# An antibody Fv against ribosome-binding factor A

The starting design was an antibody Fv that sat against a largely helical, positively charged face of ribosome-binding factor A from an unclassified gammaproteobacterium. All structures and outcomes here were computed, and none was tested experimentally.

Target: MTNRIYKIQDLLHKEIAQLLLKDVNNPALDGFITISGVSVSKDLKNAEIFFTTLNTKKTKIEDELNKSKNFIKNELSKRVHLKRVPNLKFTYDKTSESSQRIDNIIKTFNASEKQ

Starting design: VH: EVQLQESGPSLVKPSQTLSLTCSVTGDSTTSGELSWIRKFPGNKLEYMGYIYYSGRTTYHPSLKSRISITRDTSKNQYYLQLNSVTTEDTATYYCASLFLEVWGAGTTVTVSS VL: DIVLTQSPATLSVTPGDSVSLSCRASQSVDDDLHWYQQKSHESPRLLIKYADELMSGIPSRFSGSGSGTDFTLSINSVETEDFGMYFCQQDYGDPDTFGGGTKLEIK

Predicted starting complex, target first:
Amino acid sequence: MTNRIYKIQDLLHKEIAQLLLKDVNNPALDGFITISGVSVSKDLKNAEIFFTTLNTKKTKIEDELNKSKNFIKNELSKRVHLKRVPNLKFTYDKTSESSQRIDNIIKTFNASEKQ
Amino acid sequence: EVQLQESGPSLVKPSQTLSLTCSVTGDSTTSGELSWIRKFPGNKLEYMGYIYYSGRTTYHPSLKSRISITRDTSKNQYYLQLNSVTTEDTATYYCASLFLEVWGAGTTVTVSS
Amino acid sequence: DIVLTQSPATLSVTPGDSVSLSCRASQSVDDDLHWYQQKSHESPRLLIKYADELMSGIPSRFSGSGSGTDFTLSINSVETEDFGMYFCQQDYGDPDTFGGGTKLEIK
Repeated sequence: MTNRIYKIQDLLHKEIAQLLLKDVNNPALDGFITISGVSVSKDLKNAEIFFTTLNTKKTKIEDELNKSKNFIKNELSKRVHLKRVPNLKFTYDKTSESSQRIDNIIKTFNASEKQ
Repeated sequence: EVQLQESGPSLVKPSQTLSLTCSVTGDSTTSGELSWIRKFPGNKLEYMGYIYYSGRTTYHPSLKSRISITRDTSKNQYYLQLNSVTTEDTATYYCASLFLEVWGAGTTVTVSS
Repeated sequence: DIVLTQSPATLSVTPGDSVSLSCRASQSVDDDLHWYQQKSHESPRLLIKYADELMSGIPSRFSGSGSGTDFTLSINSVETEDFGMYFCQQDYGDPDTFGGGTKLEIK
């Protein structure tokens, strides 16, 4: 893994996290979404974006993120000075799961967001 | 825009540790990543290392045994330590942003008895 | 390490001349080759990224070309503010490396 790949993964991690927090207003993406990692292919054409969420419907969140991937890629192209922004794939990160605590936090966020 | 400024001693004795600070200011969020580069007498540039947004570091292989890059994100400051310096470490030291788009003004460090 | 060899080491010209600066890599770096200008008492300034992408705010008289191992920075009609050092840099392979520089000076 070259320094260039690590730099691109680091940049994408930061920019996607900020974009999801501030600029993606999809009501189907209910719950707290955290980017836990980025893996970029050696040819730099594809990026797998690992995420966690407080929402118990993890597969639904994954599907909605992937429905939004072209929008997210287009917004990235306005924010980063890469020669080519890689194609995105969002994948739920099972290794960071903490079942009991995450459930409690999701319930609190859902109650506050209904209003 | 982001602004970078290096600070530290201008003179260090051989065998000591060189310690430099990069202070980051500006309207862009400090993202937690930074590069260190140095320019030797004779205009030779060397990429020393990088601290990633994640906090991971990558160092030039020739420096790996004696370099350390750290940060304090609450202060928007990044630190370079280079242990066991020799006169060959005399250079102008720069901090720079991701992909070297923004550079600090540089600070010249002389290693001499 | 990937060695970047810049030539010529010094290029003496009169304002108005057009010039080309060469950077050759010891192995392919695809187009991960970037050009910097450094004037006396200033920090480096990124001119061109990815071989041929001119940075915002850089005059259009600057252009870059090449891929793989052979790269060229061209300056069409050199102006007095263009004199200084020019470096190429690659970030394709580890570690990142810089060329030895070309000094552009007034004849």

Numbering runs sequentially along each chain. Binder residues are marked heavy or light, and unmarked residues belong to the target.

The heavy chain lay along the helix bearing Tyr6, Lys7, Asp10, Leu11 and Lys14. The light chain met Thr2, Asn3, Arg4 and Lys7, together with the loop from His81 to Lys83. Each trial started from the best design so far and was compared with it.

## Trial 1: heavy p.Tyr52Thr, light p.Tyr50Gln and light p.Glu53Tyr

Heavy Tyr52 in CDR-H2 rested against Tyr6, Lys7 and Asp10. In CDR-L2, light Tyr50 lay against Leu82 and Lys83, while light Glu53 grazed Lys83.

The combination was predicted to bind more tightly and was kept. Heavy Thr52 touched only Asp10, light Gln50 met Arg4 and Lys83 with a backbone hydrogen bond to the latter, and light Tyr53 leaned on Lys83. The pose shifted, and Arg4 traded its salt bridge with light Asp32 for contacts with light His34 and heavy Phe99. Removing two rings may have allowed this reseating, but no single replacement could be credited.

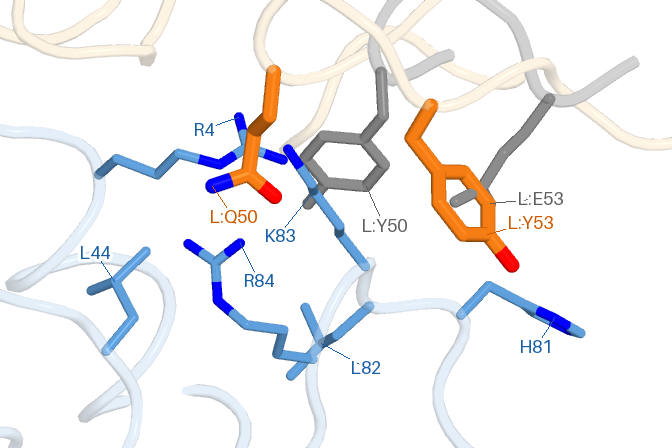
Light p.Tyr50Gln and p.Glu53Tyr near Arg4, Leu82 and Lys83, with old side chains gray, new ones orange and target residues blue. Only one of the repeated predictions is pictured each time, with dashes for its possible hydrogen bonds; the description keeps to bonds found in a majority of the models.

## Trial 2: heavy p.Glu33Gly

Heavy Glu33 in CDR-H1 formed a salt bridge with Lys14 but also sat close to the negatively charged Asp10.

Glycine came out ahead in the prediction and was carried forward. It made no lasting target contact, so relief of repulsion from Asp10 probably outweighed the lost salt bridge.

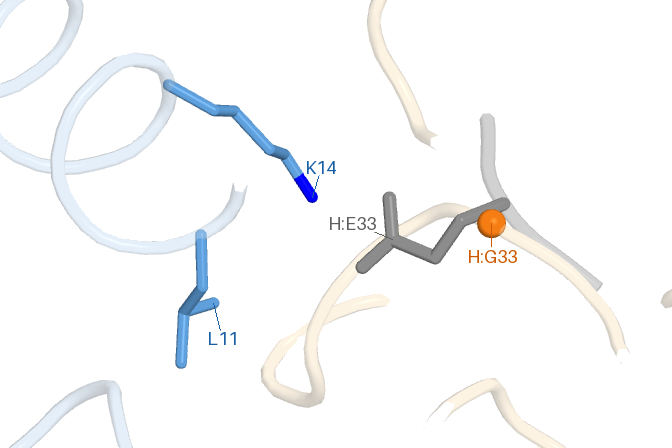
Heavy p.Glu33Gly beside Leu11 and Lys14.

## Trial 3: light p.Gly93Ser

Light Gly93 in CDR-L3 made a backbone hydrogen bond to Asn3.

The calculation disfavored serine, and glycine stayed. Serine only brushed Asn3, and a salt bridge between light Asp31 and Arg84 also disappeared. Glycine permits backbone angles that other residues adopt poorly, which this loop may have needed.

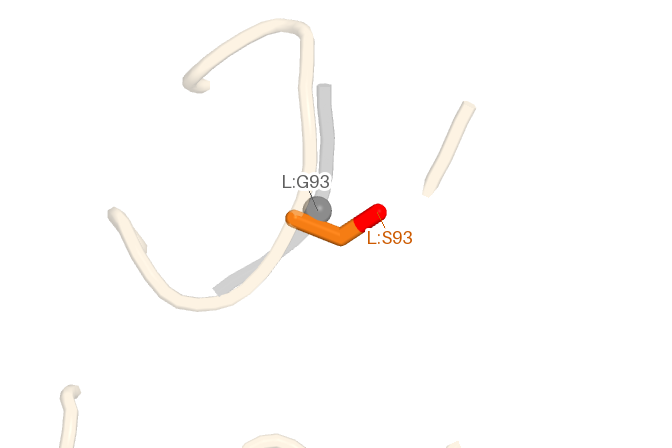
Light p.Gly93Ser, with no target residue near enough to draw.

## Trial 4: heavy p.Arg56Asn

Heavy Arg56 in CDR-H2 lay against Tyr6.

Asparagine was predicted to bind more tightly and joined the best design so far. It hydrogen-bonded to Tyr6, although the likelier benefit was removing a long, positive side chain facing a basic surface. The bridge from light Asp31 to Arg84 vanished here too, making it a poor explanation for the previous result.

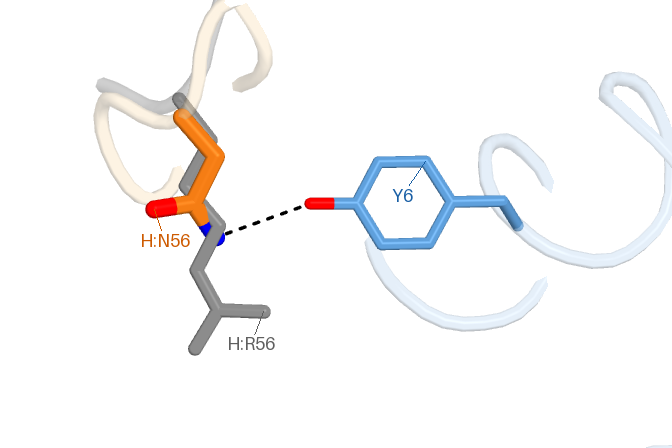
Heavy p.Arg56Asn beside Tyr6.

## Trial 5: light p.Tyr92Leu

Light Tyr92 in CDR-L3 touched Thr2, and its backbone hydrogen-bonded to that of Asn3.

Leucine came out behind in the prediction and was dropped. It still touched Thr2, but light residues 91 to 93 lost their backbone bonds to Asn3, while heavy Tyr50 gained contact with it. The aromatic ring may have helped position the loop.

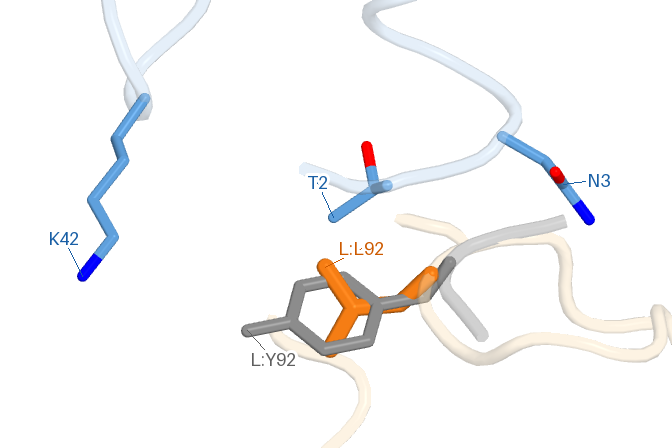
Light p.Tyr92Leu near Thr2, Asn3 and Lys42.

## Trial 6: light p.Gly93Gln

Light Gly93, with its backbone bond to Asn3, was next exchanged for a longer polar residue.

This variant was predicted to bind more weakly and was set aside. Glutamine found no stable partner, and light Asp91 also lost its backbone bond to Asn3. Together with the serine result, this suggested that the loop accommodated a side chain here poorly.

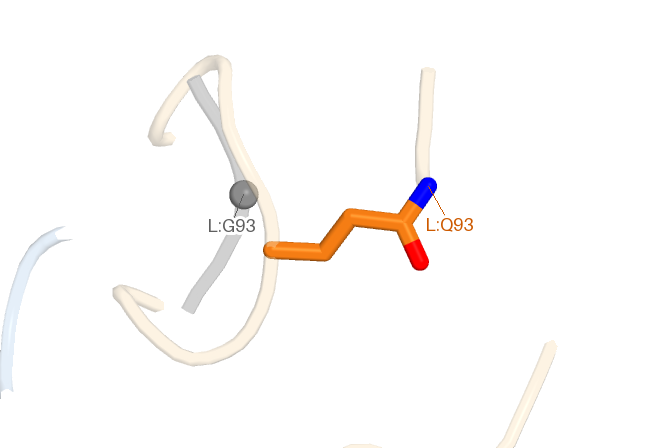
Light p.Gly93Gln, with no target residue within drawing range.

## Trial 7: light p.Tyr53Phe

Light Tyr53 in CDR-L2 rested on Lys83, and this replacement removed its hydroxyl.

The prediction was essentially unchanged, so tyrosine remained. Phenylalanine made the same contact, implying that the hydroxyl contributed little.

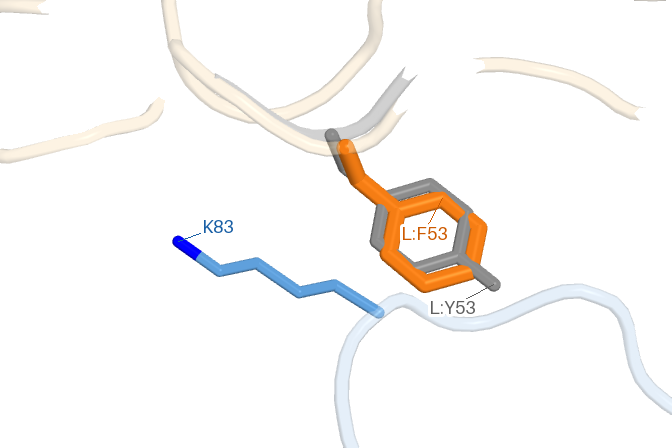
Light p.Tyr53Phe beside Lys83.

## Trial 8: heavy p.Thr58Met

Heavy Thr58 in CDR-H2 made only glancing contact with Tyr6.

Methionine came out level in the prediction and was not adopted. It merely grazed Asn3 instead, as might be expected at the rim of an interface.

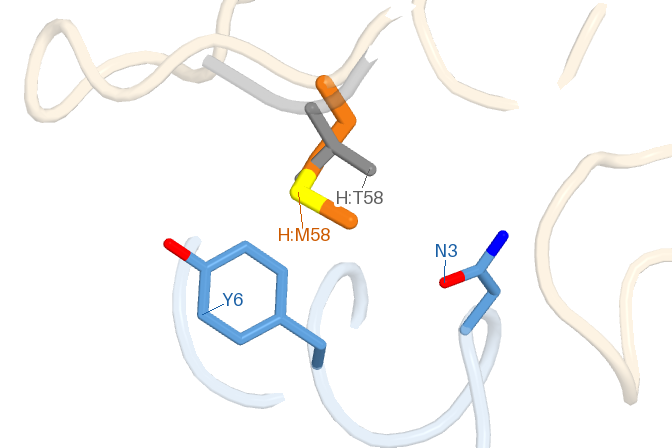
Heavy p.Thr58Met near Asn3 and Tyr6.

## Trial 9: heavy p.Ser31Asp, heavy p.Tyr53Gln and light p.Tyr53Ser

Heavy Ser31 in CDR-H1 made a backbone hydrogen bond to Lys14. Heavy Tyr53 in CDR-H2 made one to Asp10 and lay against Lys14, while light Tyr53 touched Lys83.

The calculation strongly disfavored the combination, and it was discarded. Heavy Asp31 held no lasting contact, whereas heavy Gln53 and light Ser53 kept their predecessors' partners. The lost bond, reduced aromatic surface or added negative charge could each have contributed, but their effects could not be separated.

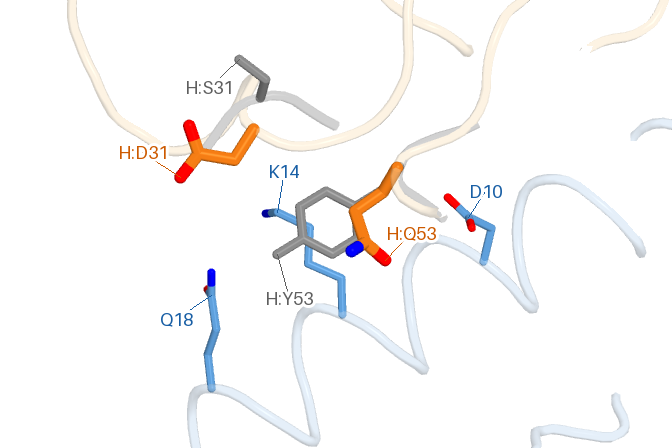
Heavy p.Tyr53Gln and p.Ser31Asp near Asp10, Lys14 and Gln18.

## Trial 10: light p.Asp96Thr

Light Asp96 in CDR-L3 hydrogen-bonded to Asn3 and formed a salt bridge with Lys7.

Threonine was predicted to bind more weakly, so aspartate stayed. The hydrogen bond survived, but a neutral side chain could not sustain the salt bridge. That loss probably mattered most, and a renewed bridge between light Asp32 and Arg4 did not make up for it.

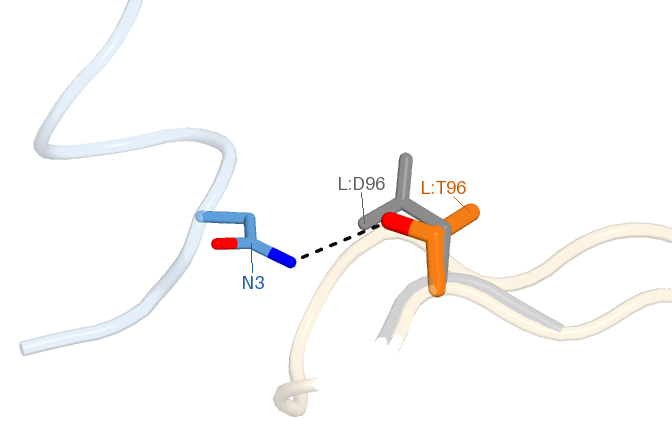
Light p.Asp96Thr near Asn3, with the old binder laid onto the new pose.

## Trial 11: heavy p.Thr58Trp

Heavy Thr58, which scarcely reached Tyr6, was exchanged for a large aromatic residue.

The calculation showed no clear preference, and threonine was retained. Tryptophan and heavy Tyr50 both settled against Asn3, while light Asp91 and light Tyr92 lost their backbone bonds to it. These gains and losses may have cancelled.

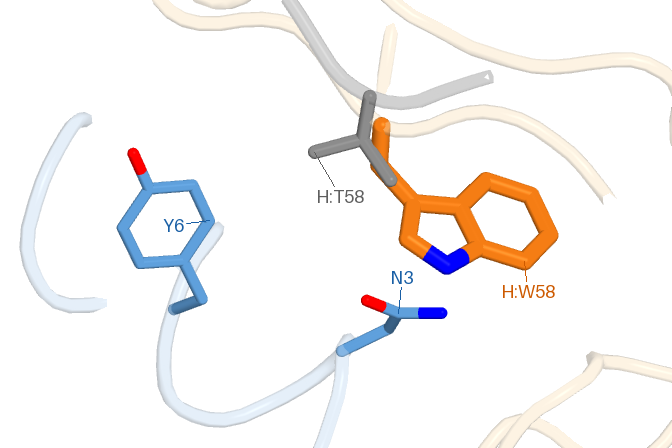
Heavy p.Thr58Trp near Asn3 and Tyr6.

## Trial 12: heavy p.Asn56Pro

Heavy Asn56 hydrogen-bonded to Tyr6 from CDR-H2.

Proline was predicted to bind about equally well, and asparagine stayed. Proline hardly touched Tyr6, so the hydrogen bond seemed dispensable. This supported the inference that the earlier gain came from removing arginine.

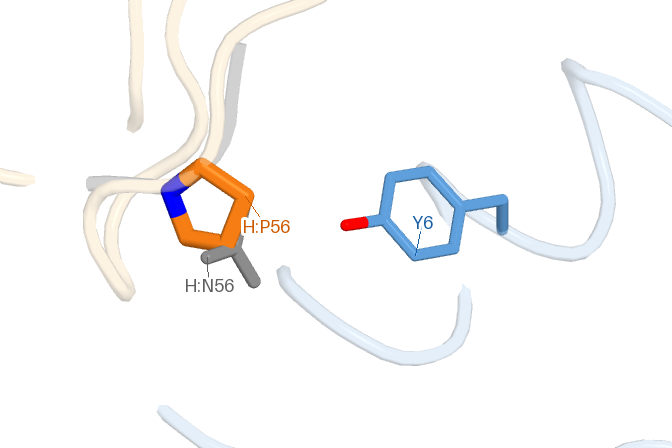
Heavy p.Asn56Pro beside Tyr6.

## Trial 13: light p.Asp32Asn

Light Asp32 in CDR-L1 lay against Arg4, and this replacement removed its charge while preserving its shape.

The variant tied in the prediction and was not kept. Asparagine retained the contact. With no salt bridge here in the best design so far, the charge apparently added little.

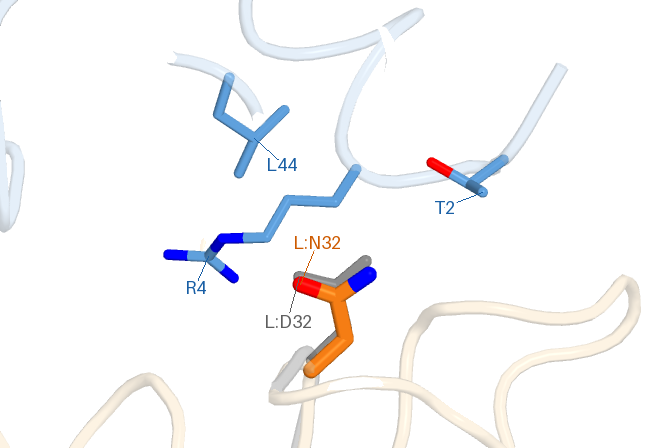
Light p.Asp32Asn near Thr2, Arg4 and Leu44.

## Trial 14: light p.Asp91His

Light Asp91 in CDR-L3 formed salt bridges with Arg4 and Lys7, and its backbone bonded to those of Asn3 and Arg4.

Histidine was predicted to bind far more weakly and was rejected. It still touched Arg4 and hydrogen-bonded to Lys7, but the salt bridges were gone, and Arg4 lost contact with light His34 and heavy Phe99. A compact acid between these positive side chains probably organized the whole site.

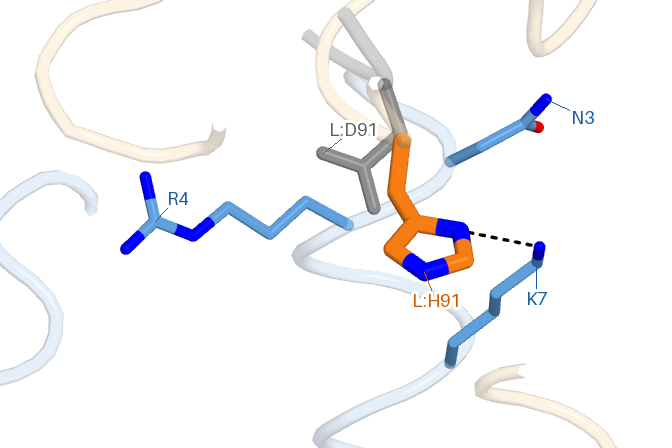
Light p.Asp91His among Asn3, Arg4 and Lys7.

## Trial 15: heavy p.Phe99Leu

Heavy Phe99 in CDR-H3 pressed against Arg4, Lys7, Ile8 and Leu11.

The calculation favored leucine, which was carried forward. It touched only Lys7, while heavy Leu98 gained contact with Asp10 and heavy Tyr53 with His13. Light Asp91 and light Gly93 lost their backbone bonds to Asn3, so those bonds were evidently not essential. A smaller side chain may have let the heavy chain settle better, although the contacts did not clearly explain the gain.

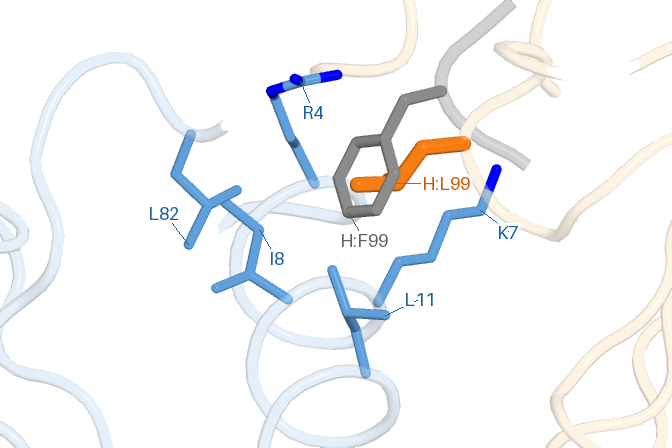
Heavy p.Phe99Leu near Arg4, Lys7, Ile8, Leu11 and Leu82.

## Trial 16: light p.Tyr53Glu

Light Tyr53 lay against Lys83, and this replacement restored the starting residue.

Predicted binding was about the same, so tyrosine stayed. Glutamate also touched Lys83, without forming a salt bridge, and light Lys49 lost contact with Leu82. This tolerance suggested that the other two replacements drove the gain in trial 1.

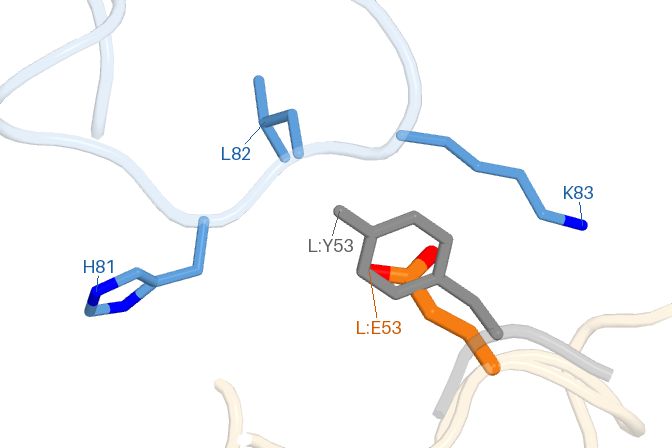
Light p.Tyr53Glu near His81, Leu82 and Lys83.

## The final design and what the target wants

The best design overall came from trial 15. It carried heavy p.Glu33Gly, p.Tyr52Thr, p.Arg56Asn and p.Phe99Leu, with light p.Tyr50Gln and p.Glu53Tyr. It came out far ahead of the start in the prediction, with a confidently modelled interface.

Final design: VH: EVQLQESGPSLVKPSQTLSLTCSVTGDSTTSGGLSWIRKFPGNKLEYMGYITYSGNTTYHPSLKSRISITRDTSKNQYYLQLNSVTTEDTATYYCASLLLEVWGAGTTVTVSS VL: DIVLTQSPATLSVTPGDSVSLSCRASQSVDDDLHWYQQKSHESPRLLIKQADYLMSGIPSRFSGSGSGTDFTLSINSVETEDFGMYFCQQDYGDPDTFGGGTKLEIK

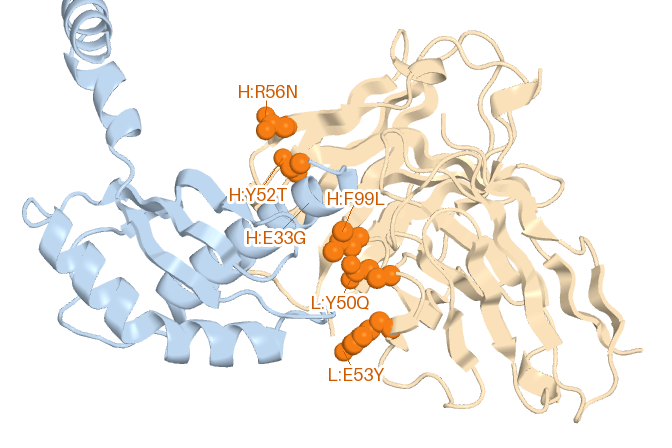
The final complex, with the target pale blue, the binder pale orange and side chains that differ from the start as orange spheres.

The predictions favored short acidic side chains at light 91 and 96, facing Arg4 and Lys7, with tyrosine at light 92 and glycine at light 93 likely shaping the loop beside Asn3. Along the helix, they favored glycine over glutamate at heavy 33, a compact neutral residue at heavy 56 and leucine over phenylalanine at heavy 99.

Heavy Thr52 and light Gln50 were favored only within a combination, and heavy Ser31 and heavy Tyr53 were replaced only within a disfavored one, so their individual roles remained uncertain. Heavy 58, light 32 and light 53 tolerated the single replacements tried.

Overall, the predictions favored matching the target's positive charges without overfilling the interface. They argued against neutralizing the CDR-L3 aspartates, adding a side chain at light 93, keeping arginine at heavy 56, or placing an acid near Asp10, even one that also reached Lys14.